Reading a minibinder interface on a Nocardia recombinase family protein

The surface that the binder covers is an exposed strand near the end of the target chain, together with neighbouring helices and loops. The target is a recombinase family protein from Nocardia, possibly a single domain of it, and the binder is a 94-residue miniprotein. Every structure and outcome here comes from computation, and none from measurement.

Target sequence: MIMLTIPAAIGYVRSDISGLRQQWDEIQIRSVARRLGYTLAKTIVSGPYTENPVQRLIDTVQTREAEAVIVPSADHFDGEVPTELVAVADVITVSPEQTYARWIIPPDAPADMGSR

Starting binder: GYLAMSFKYIVVSVEQALKRRKVAEEVFEKYAKKYNLKIYPVRASPNSIAYAVERNGKPFPGIWRIFAVNVKDEEEIRKIYEEVAEEVVKEVRQ

The two are predicted to dock like this:
């Protein structure tokens, strides 16, 4: 089925990582989303005691049919962006400005095919 | 449906991802013109773009997505996108 929609993004912030910069981090997420052509559906703020924050984020990404998660840095995932999150959405960091992206495995490659 | 897959990812700068996407857009525009196909993007991100293709005034089923590739050379990236575009044309013309 073909869908003609503006892609959605979900912001993600760990309040204990942002600290005093949280408002700035949320502003930067909104700015990146706008510049890259996403509708920012919401920004999820997790605390240090939030259980299963990555799974909650994945659930939101899927419910909102978001194409991307935008986060201030990999520090908000304890320094390593979860593979299971990248499997359902691109992950875009603000600083450094990078994207964690699925890649196309050519048809003649020995590895499994990516999803469409 | 899709096959069960092992997942891999790469990390690139957003600037580099947008340059790769521009190469993909150029290739797909070239192939659309060459084969007189009406194509248009339905979703775009730094790492991917999904296209809808119309044939004879009807949407051809599916969305073709172009993900970032694990290469850095622009000529090699262009070649990969040309191979993808050829596969799309082949499917549309079946």
């Amino acid at each position: 089925m073909i869908m003609l929609t503006i892609p959605a993004a979900i912001g993600y912030v760990r309040s204990d990582i942002s600290g005093l910069r949280q408002q700035w981090d949320e502003i930067q997420i909104r700015s990146v989303a706008r510049r890259l052509g996403y509708t920012l559906a919401k920004t999820i703020v997790s605390g240090p005691y939030t259980e299963n924050p990555v799974q909650r984020l994945i659930d939101t990404v899927q419910t909102r049919e978001a194409e991307a998660v935008i986060v201030p840095s990999a520090d908000h995932f304890d320094g390593e962006v979860p593979t299971e999150l990248v499997a359902v959405a691109d992950v875009i960091t603000v600083s450094p400005e990078q994207t964690y992206a699925r890649w196309i495995i050519p048809p003649d490659a020995p590895a499994d095919m990516g999803s469409r | 449906g899709y096959l069960a897959m092992s997942f891999k990812y790469i990390v690139v700068s957003v600037e580099q991802a947008l340059k790769r996407r521009k190469v993909a857009e150029e290739v797909f525009e070239k192939y659309a013109k060459k084969y007189n196909l009406k194509i248009y993007p339905v979703r775009a991100s730094p790492n991917s773009i999904a296209y809808a293709v119309e044939r004879n005034g009807k949407p051809f089923p599916g969305i073709w997505r172009i993900f970032a590739v694990n290469v850095k050379d622009e000529e090699e990236i262009r070649k990969i996108y040309e191979e993808v575009a050829e596969e799309v044309v082949k499917e549309v013309r079946q």

At the start, the binder's first strand pairs with the target's strand at Thr99 and Ala101, while binder Phe7 and Tyr9 rest against target Thr83 and Val86. Substitutions always refer to the binder. Each mutant is made from, and compared with, the current lead, which is initially the starting design.

Q: How would you describe the impact of V42A on binding?

A: Negligible, most likely, so the current lead stays. Val42, in the binder's second strand, only grazes target residues Ile2 to Thr5. With alanine there, the backbone hydrogen-bonds to target Thr5. The valine side chain seems to contribute little here, and the new bonding brings no clear predicted benefit.

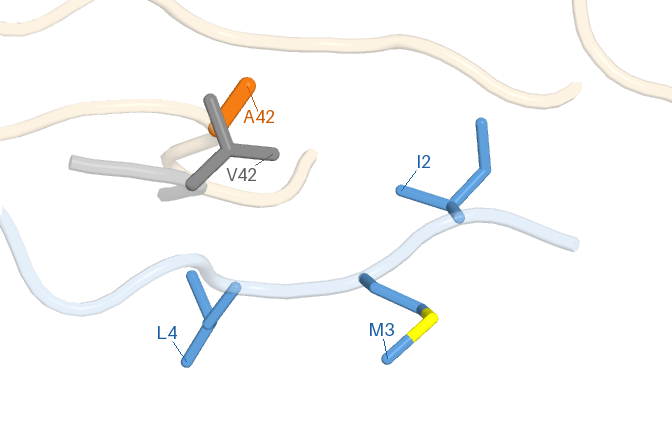
V42A beside target Ile2, Met3 and Leu4, with the old side chain gray, the new one orange and target residues blue, as in all the close-ups. Only one of the repeated predictions is pictured each time, with dashes for its possible hydrogen bonds; the text goes by what most predictions agree on, which may be fewer bonds.

Q: Should the combination of I66V, F67L and E91R be avoided?

A: Yes, predicted binding drops. Binder Phe67, in a loop, packs against target Arg102 and Ile104, whereas Ile66 in the same loop and Glu91 in the second helix have no lasting target contact. The mutant cannot be placed reliably on the target. Losing the aromatic ring could matter, but any of the substitutions may be responsible.

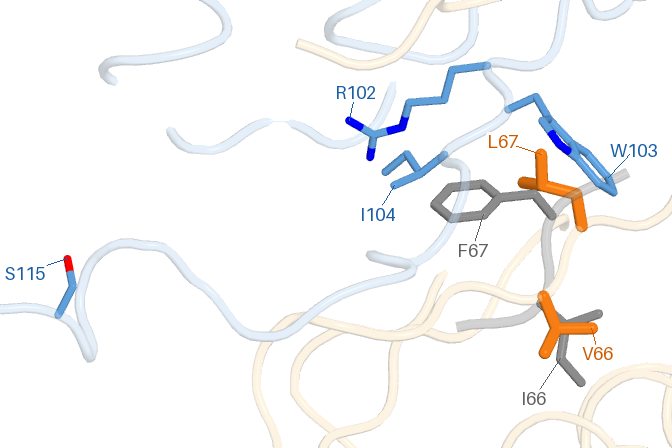
F67L and I66V with target Arg102, Trp103, Ile104 and Ser115.

Q: What is the predicted binding consequence of V11I?

A: Decline. Binder Val11 sits in the paired strand against target Gln98 and Tyr100. Isoleucine adds just one carbon, yet the binding arrangement becomes uncertain. This suggests a snug site with little room for a longer branch.

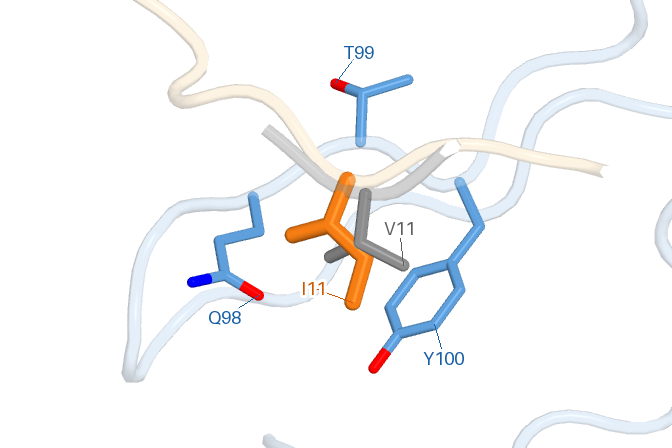
V11I with target Gln98, Thr99 and Tyr100.

Q: What impact do M5Q, A17M and R43L together have on binding?

A: Negative, most likely. Binder Arg43, in the second strand, packs on target Pro7 and forms a salt bridge with target Glu67, which leucine cannot do. Binder Met5, in a loop, has no regular contact, and Ala17, in the first helix, just brushes target Thr99. No dependable complex emerges, and the lost charge pair is only one possible cause.

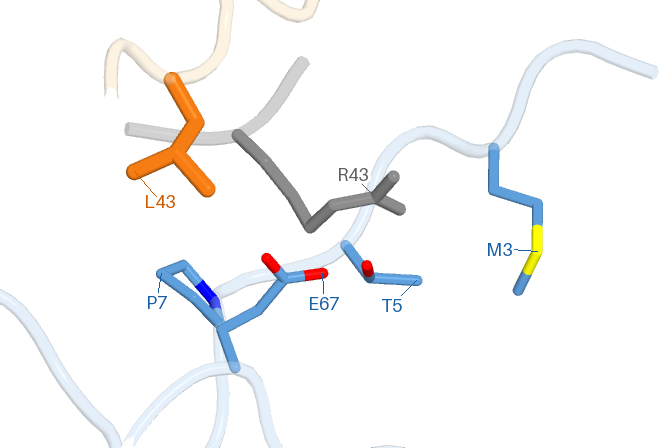
R43L laid onto the earlier design's pose, with target Met3, Thr5, Pro7 and Glu67.

Q: Should V14I be avoided?

A: No, it boosts predicted binding and becomes the current lead. Val14, at the start of the binder's first helix, packs on target Leu36, Glu97 and Gln98 and makes a backbone hydrogen bond with Glu97. Isoleucine keeps all this and also reaches target Ile92. In this pose, the extra carbon plausibly fills spare hydrophobic space.

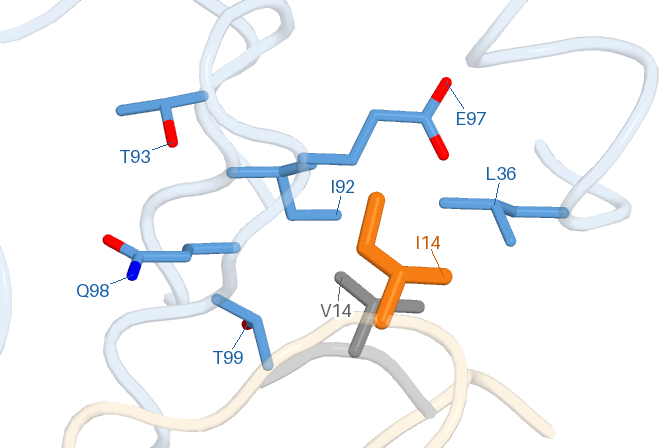
V14I among target Leu36, Ile92, Glu97 and Gln98.

Q: What verdict describes the expected effect on binding of I10Y, V12I and I63M together?

A: Decline. Binder Ile10 and Val12 hold the strand pairing through backbone hydrogen bonds to target Ala101 and Thr99, while Ile63, in the fourth strand, has no stable target contact. The mutant's position is left unresolved. Larger side chains might disturb the pairing, though this mutant cannot separate their effects.

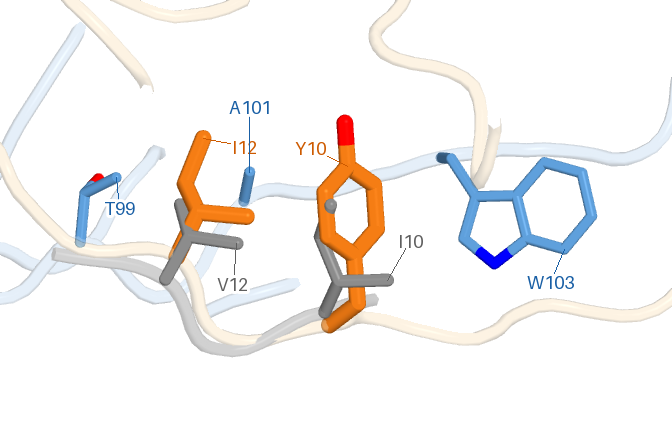
I10Y and V12I opposite target Thr99, Ala101 and Trp103.

Q: How would you describe the impact of N70G?

A: Negative for binding, most likely. Asn70, in a binder loop, packs on target Trp103, which glycine hardly reaches. Elsewhere, binder Arg43 gains a hydrogen bond to target Thr5, and binder Tyr9 loses its packing on target Thr83. Removing the side chain probably uncovers part of the tryptophan ring and may loosen the loop.

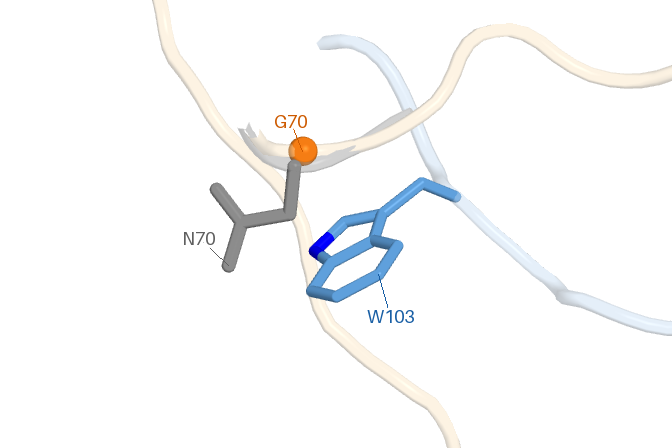
N70G next to target Trp103.

Q: Should I10Y on its own be avoided?

A: In the current lead, yes: predicted binding falls. Binder Ile10 pairs with target Ala101 through its backbone, and with tyrosine the complex is no longer well defined. Tyrosine could make the same bond, so that contact does not explain the result. Its bulk may be awkward in this particular arrangement.

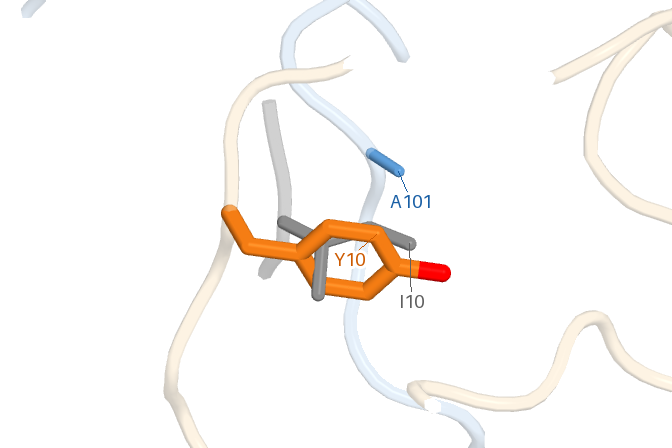
I10Y opposite target Ala101.

Q: What is the predicted binding consequence of N47Y?

A: Decline, and a large one. Asn47, in a binder loop, hydrogen-bonds to target Asp90 and Thr99 and packs against both, as well as Ala101. The tyrosine mutant finds no convincing placement. A compact amide suits this close polar setting, where a large ring probably neither fits nor reproduces the bonds.

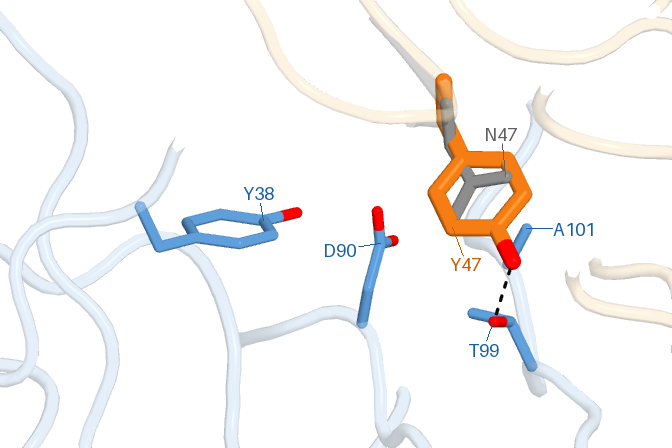
N47Y with target Tyr38, Asp90, Thr99 and Ala101.

Q: How would you describe the combined impact of R43N, P61S and F67N on binding?

A: Positive, most likely, and this mutant becomes the current lead. Binder residue 43 gives up its salt bridge to target Glu67, but as asparagine it keeps Pro7, packs on Gly37 and hydrogen-bonds to the backbone of Leu36. In the binder's fourth strand, Ser61 hydrogen-bonds to target Thr5, where proline had no persistent contact. Binder Asn67 loses the phenylalanine's packing on target Arg102 but keeps Ile104 and bonds to its backbone.

The whole binder also shifts. Its Ser6 now pairs with target Ile105, and its Phe7 and Leu18 gain packing on target Thr83 and Leu36. Meanwhile, binder Tyr9, Tyr40 and Val42 lose contacts with target Thr83, Ile2 and Thr5, respectively. Small polar side chains reaching exposed backbone, along with longer strand pairing, may explain the gain, but no single substitution can be credited.

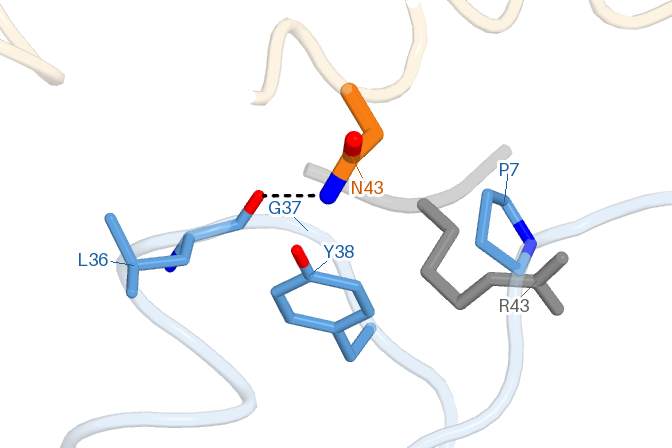
R43N with target Pro7, Leu36, Gly37 and Tyr38, with the old binder laid onto the new pose.

Q: Should the combination of Y2I, K8M and Y9L be avoided?

A: Yes, predicted binding drops sharply. In the paired strand, binder Lys8 packs on target Trp103 and bonds to its backbone, and binder Tyr9 packs on target Val86 and Tyr100. Binder Tyr2, in a loop, now has no consistent contact. With no trustworthy model of this complex, the strand substitutions are the likelier culprits, though neither is isolated.

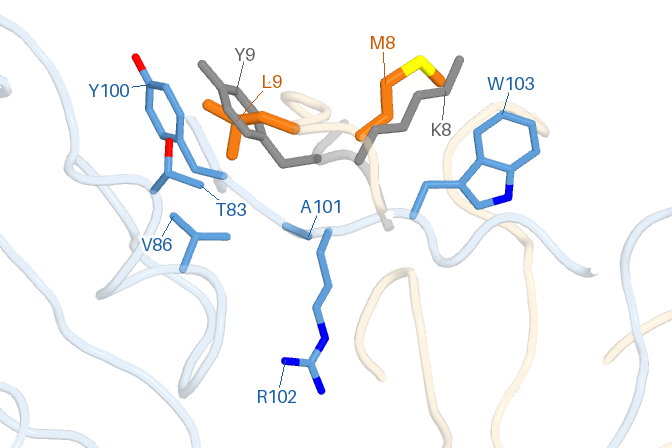
Y9L and K8M with target Thr83, Val86, Tyr100 and Trp103.

Q: What verdict sums up the expected effect on binding of K8G, V12E and S13K?

A: Decline, a steep one. All lie in the binder's first strand: Lys8 pairs with and packs on target Trp103, Val12 pairs with target Thr99, and Ser13 lightly touches target Glu97 and Gln98. The mutant has no settled position. Glycine removes the packing side chain, and both glycine and glutamate favor strands less than the residues they replace, so the pairing may fray. Their separate effects are unknown.

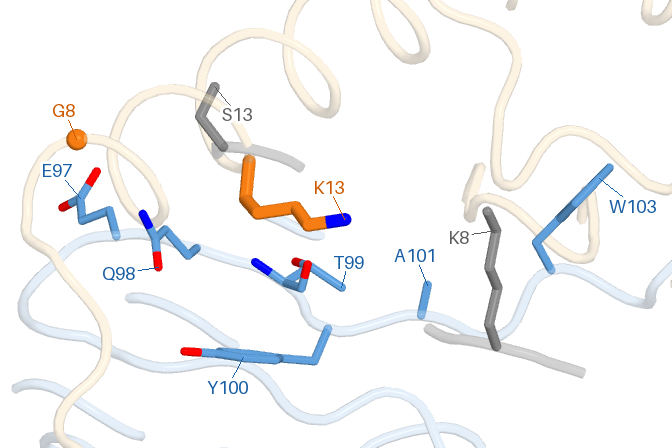
K8G and S13K laid onto the earlier design's pose, along target Glu97 to Ala101 and Trp103.

Q: How would you describe the impact of S13P on binding?

A: Strongly positive, most likely, and it is carried into the current lead. Like the serine, binder Pro13 only skims target Glu97 and Gln98, and binder Ile14 even loses its packing on target Leu36 and Ile92. The contacts therefore do not explain the gain. Proline restricts the backbone and may stiffen the junction between the binder's strand and helix in a useful shape.

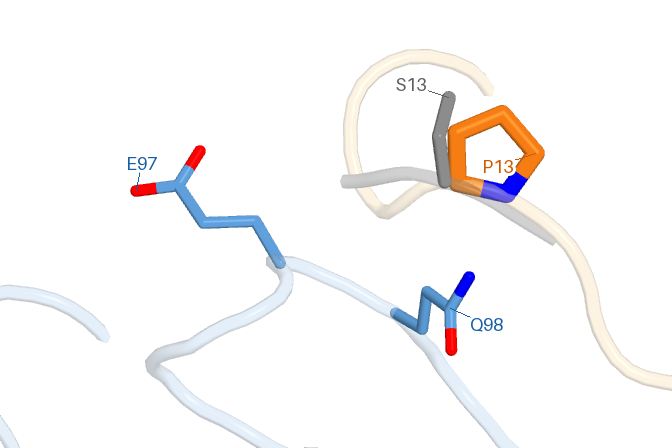
S13P beside target Glu97 and Gln98.

Q: Should V12I on its own be avoided?

A: Yes, binding is predicted to weaken. Binder Ile12 keeps the valine's backbone hydrogen bond with target Thr99, and binder Ile14 regains its packing on target Leu36 and Ile92. The contacts offer no clear cause, but they show that extra packing need not mean a better predicted interface.

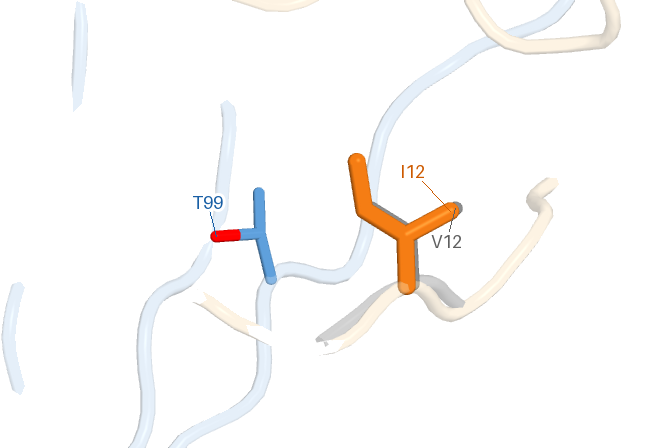
V12I opposite target Thr99.

Q: What is the predicted binding consequence of P46K?

A: Decline, by a wide margin. Pro46, in a binder loop, packs on target Thr99 and Ala101, and the lysine mutant cannot be positioned with confidence. A long, charged side chain is probably hard to bury here, and the loop also loses proline's rigidity.

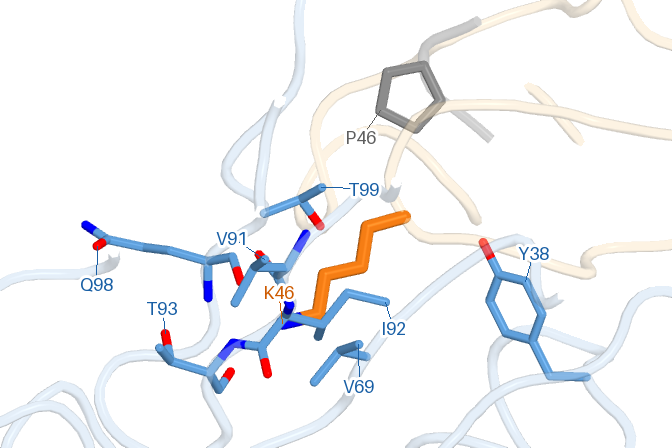
P46K laid onto the earlier design's pose, with target Tyr38, Val91, Ile92 and Thr99.

Q: How would you describe the impact of N43D on binding?

A: Strongly negative, most likely. Binder Asn43 packs on target Pro7, Gly37 and Tyr38 and hydrogen-bonds to the backbone of Leu36. Aspartate has nearly the same shape, yet yields no reliable complex. It cannot donate a hydrogen bond, and it puts a negative charge in a sheltered spot, probably near a backbone carbonyl.

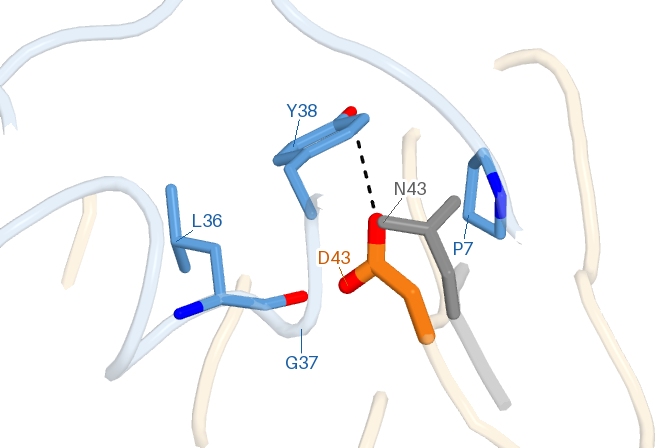
N43D with target Pro7, Leu36, Gly37 and Tyr38.

Q: Should N43L be avoided?

A: Not necessarily; it is predicted to be neutral, and the current lead keeps asparagine. Binder Leu43 retains the packing on target Pro7, Gly37 and Tyr38 and replaces the hydrogen bond to Leu36 with packing. Elsewhere, binder Asn70 loses a hydrogen bond to target Trp103. The bond at position 43 thus looks dispensable, which points to charge as aspartate's main problem.

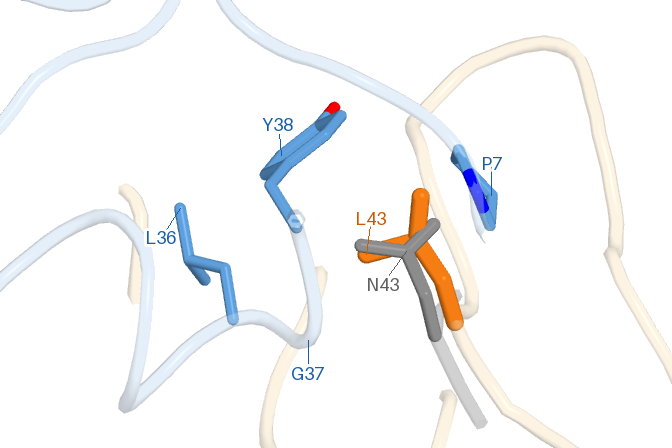
N43L with target Pro7, Leu36, Gly37 and Tyr38.

Q: What verdict describes the expected effect on binding of I10Y with I63M?

A: Improvement, and the pair joins the current lead. Binder Tyr10 pairs with target Ala101 and packs on Trp103, just as isoleucine does, and binder Met63 keeps isoleucine's packing on target Glu67. Unchanged partners leave the gain unexplained, and neither substitution can claim it alone. Since I10Y by itself lowered predicted binding earlier, the shifted pose, the other accumulated substitutions or Met63 may be what accommodates the ring.

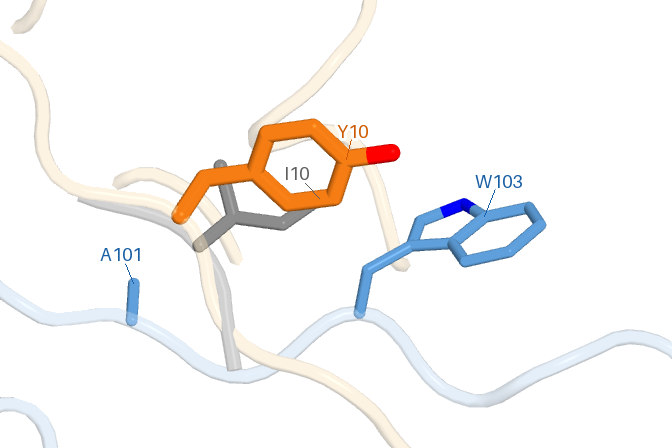
I10Y with target Ala101 and Trp103.

This last mutant is the best design overall, with a confidently modelled interface and far better predicted binding than the start. It carries I10Y, S13P, V14I, R43N, P61S, I63M and F67N.

Final binder: GYLAMSFKYYVVPIEQALKRRKVAEEVFEKYAKKYNLKIYPVNASPNSIAYAVERNGKPFSGMWRINAVNVKDEEEIRKIYEEVAEEVVKEVRQ

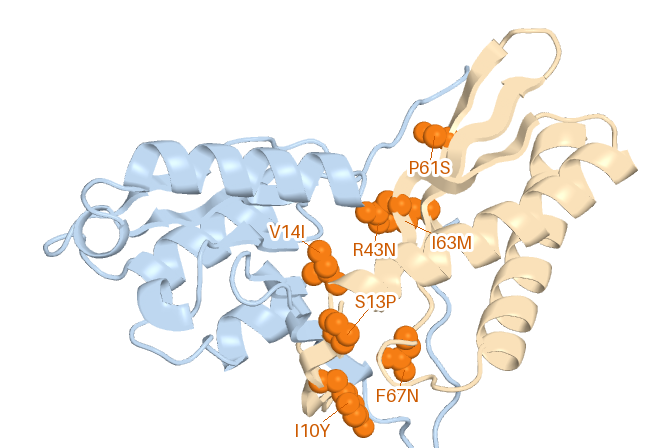
The whole final complex, with the target pale blue, the binder pale orange and the side chains that differ from the start as orange spheres.

For this target, the predictions favor a binder strand paired with target Thr99, Ala101, Trp103 and Ile105. Along it, binder Phe7 and Tyr9 lay aromatic rings on the patch formed by target Thr83, Val86, Ala87 and Tyr100. Valine is preferred to isoleucine at binder positions 11 and 12, followed by proline at 13 and isoleucine at 14. Target Trp103 is covered by binder Lys8, Tyr10, Val69 and Asn70, although tyrosine at 10 is favored only in the later design, alongside Met63.

Around that strand, the predictions favor proline at binder position 46, a compact asparagine at 47, and an uncharged asparagine or leucine at 43 against target Pro7, Gly37 and Tyr38. Binder Ser61 and Asn67, favored as a group with Asn43, reach target backbone, and binder Arg65 keeps a salt bridge to target Glu67. The substitutions to avoid, on these predictions, are aspartate at 43, lysine at 46, tyrosine at 47, glycine at 70, and combinations that strip away the paired strand's packing side chains.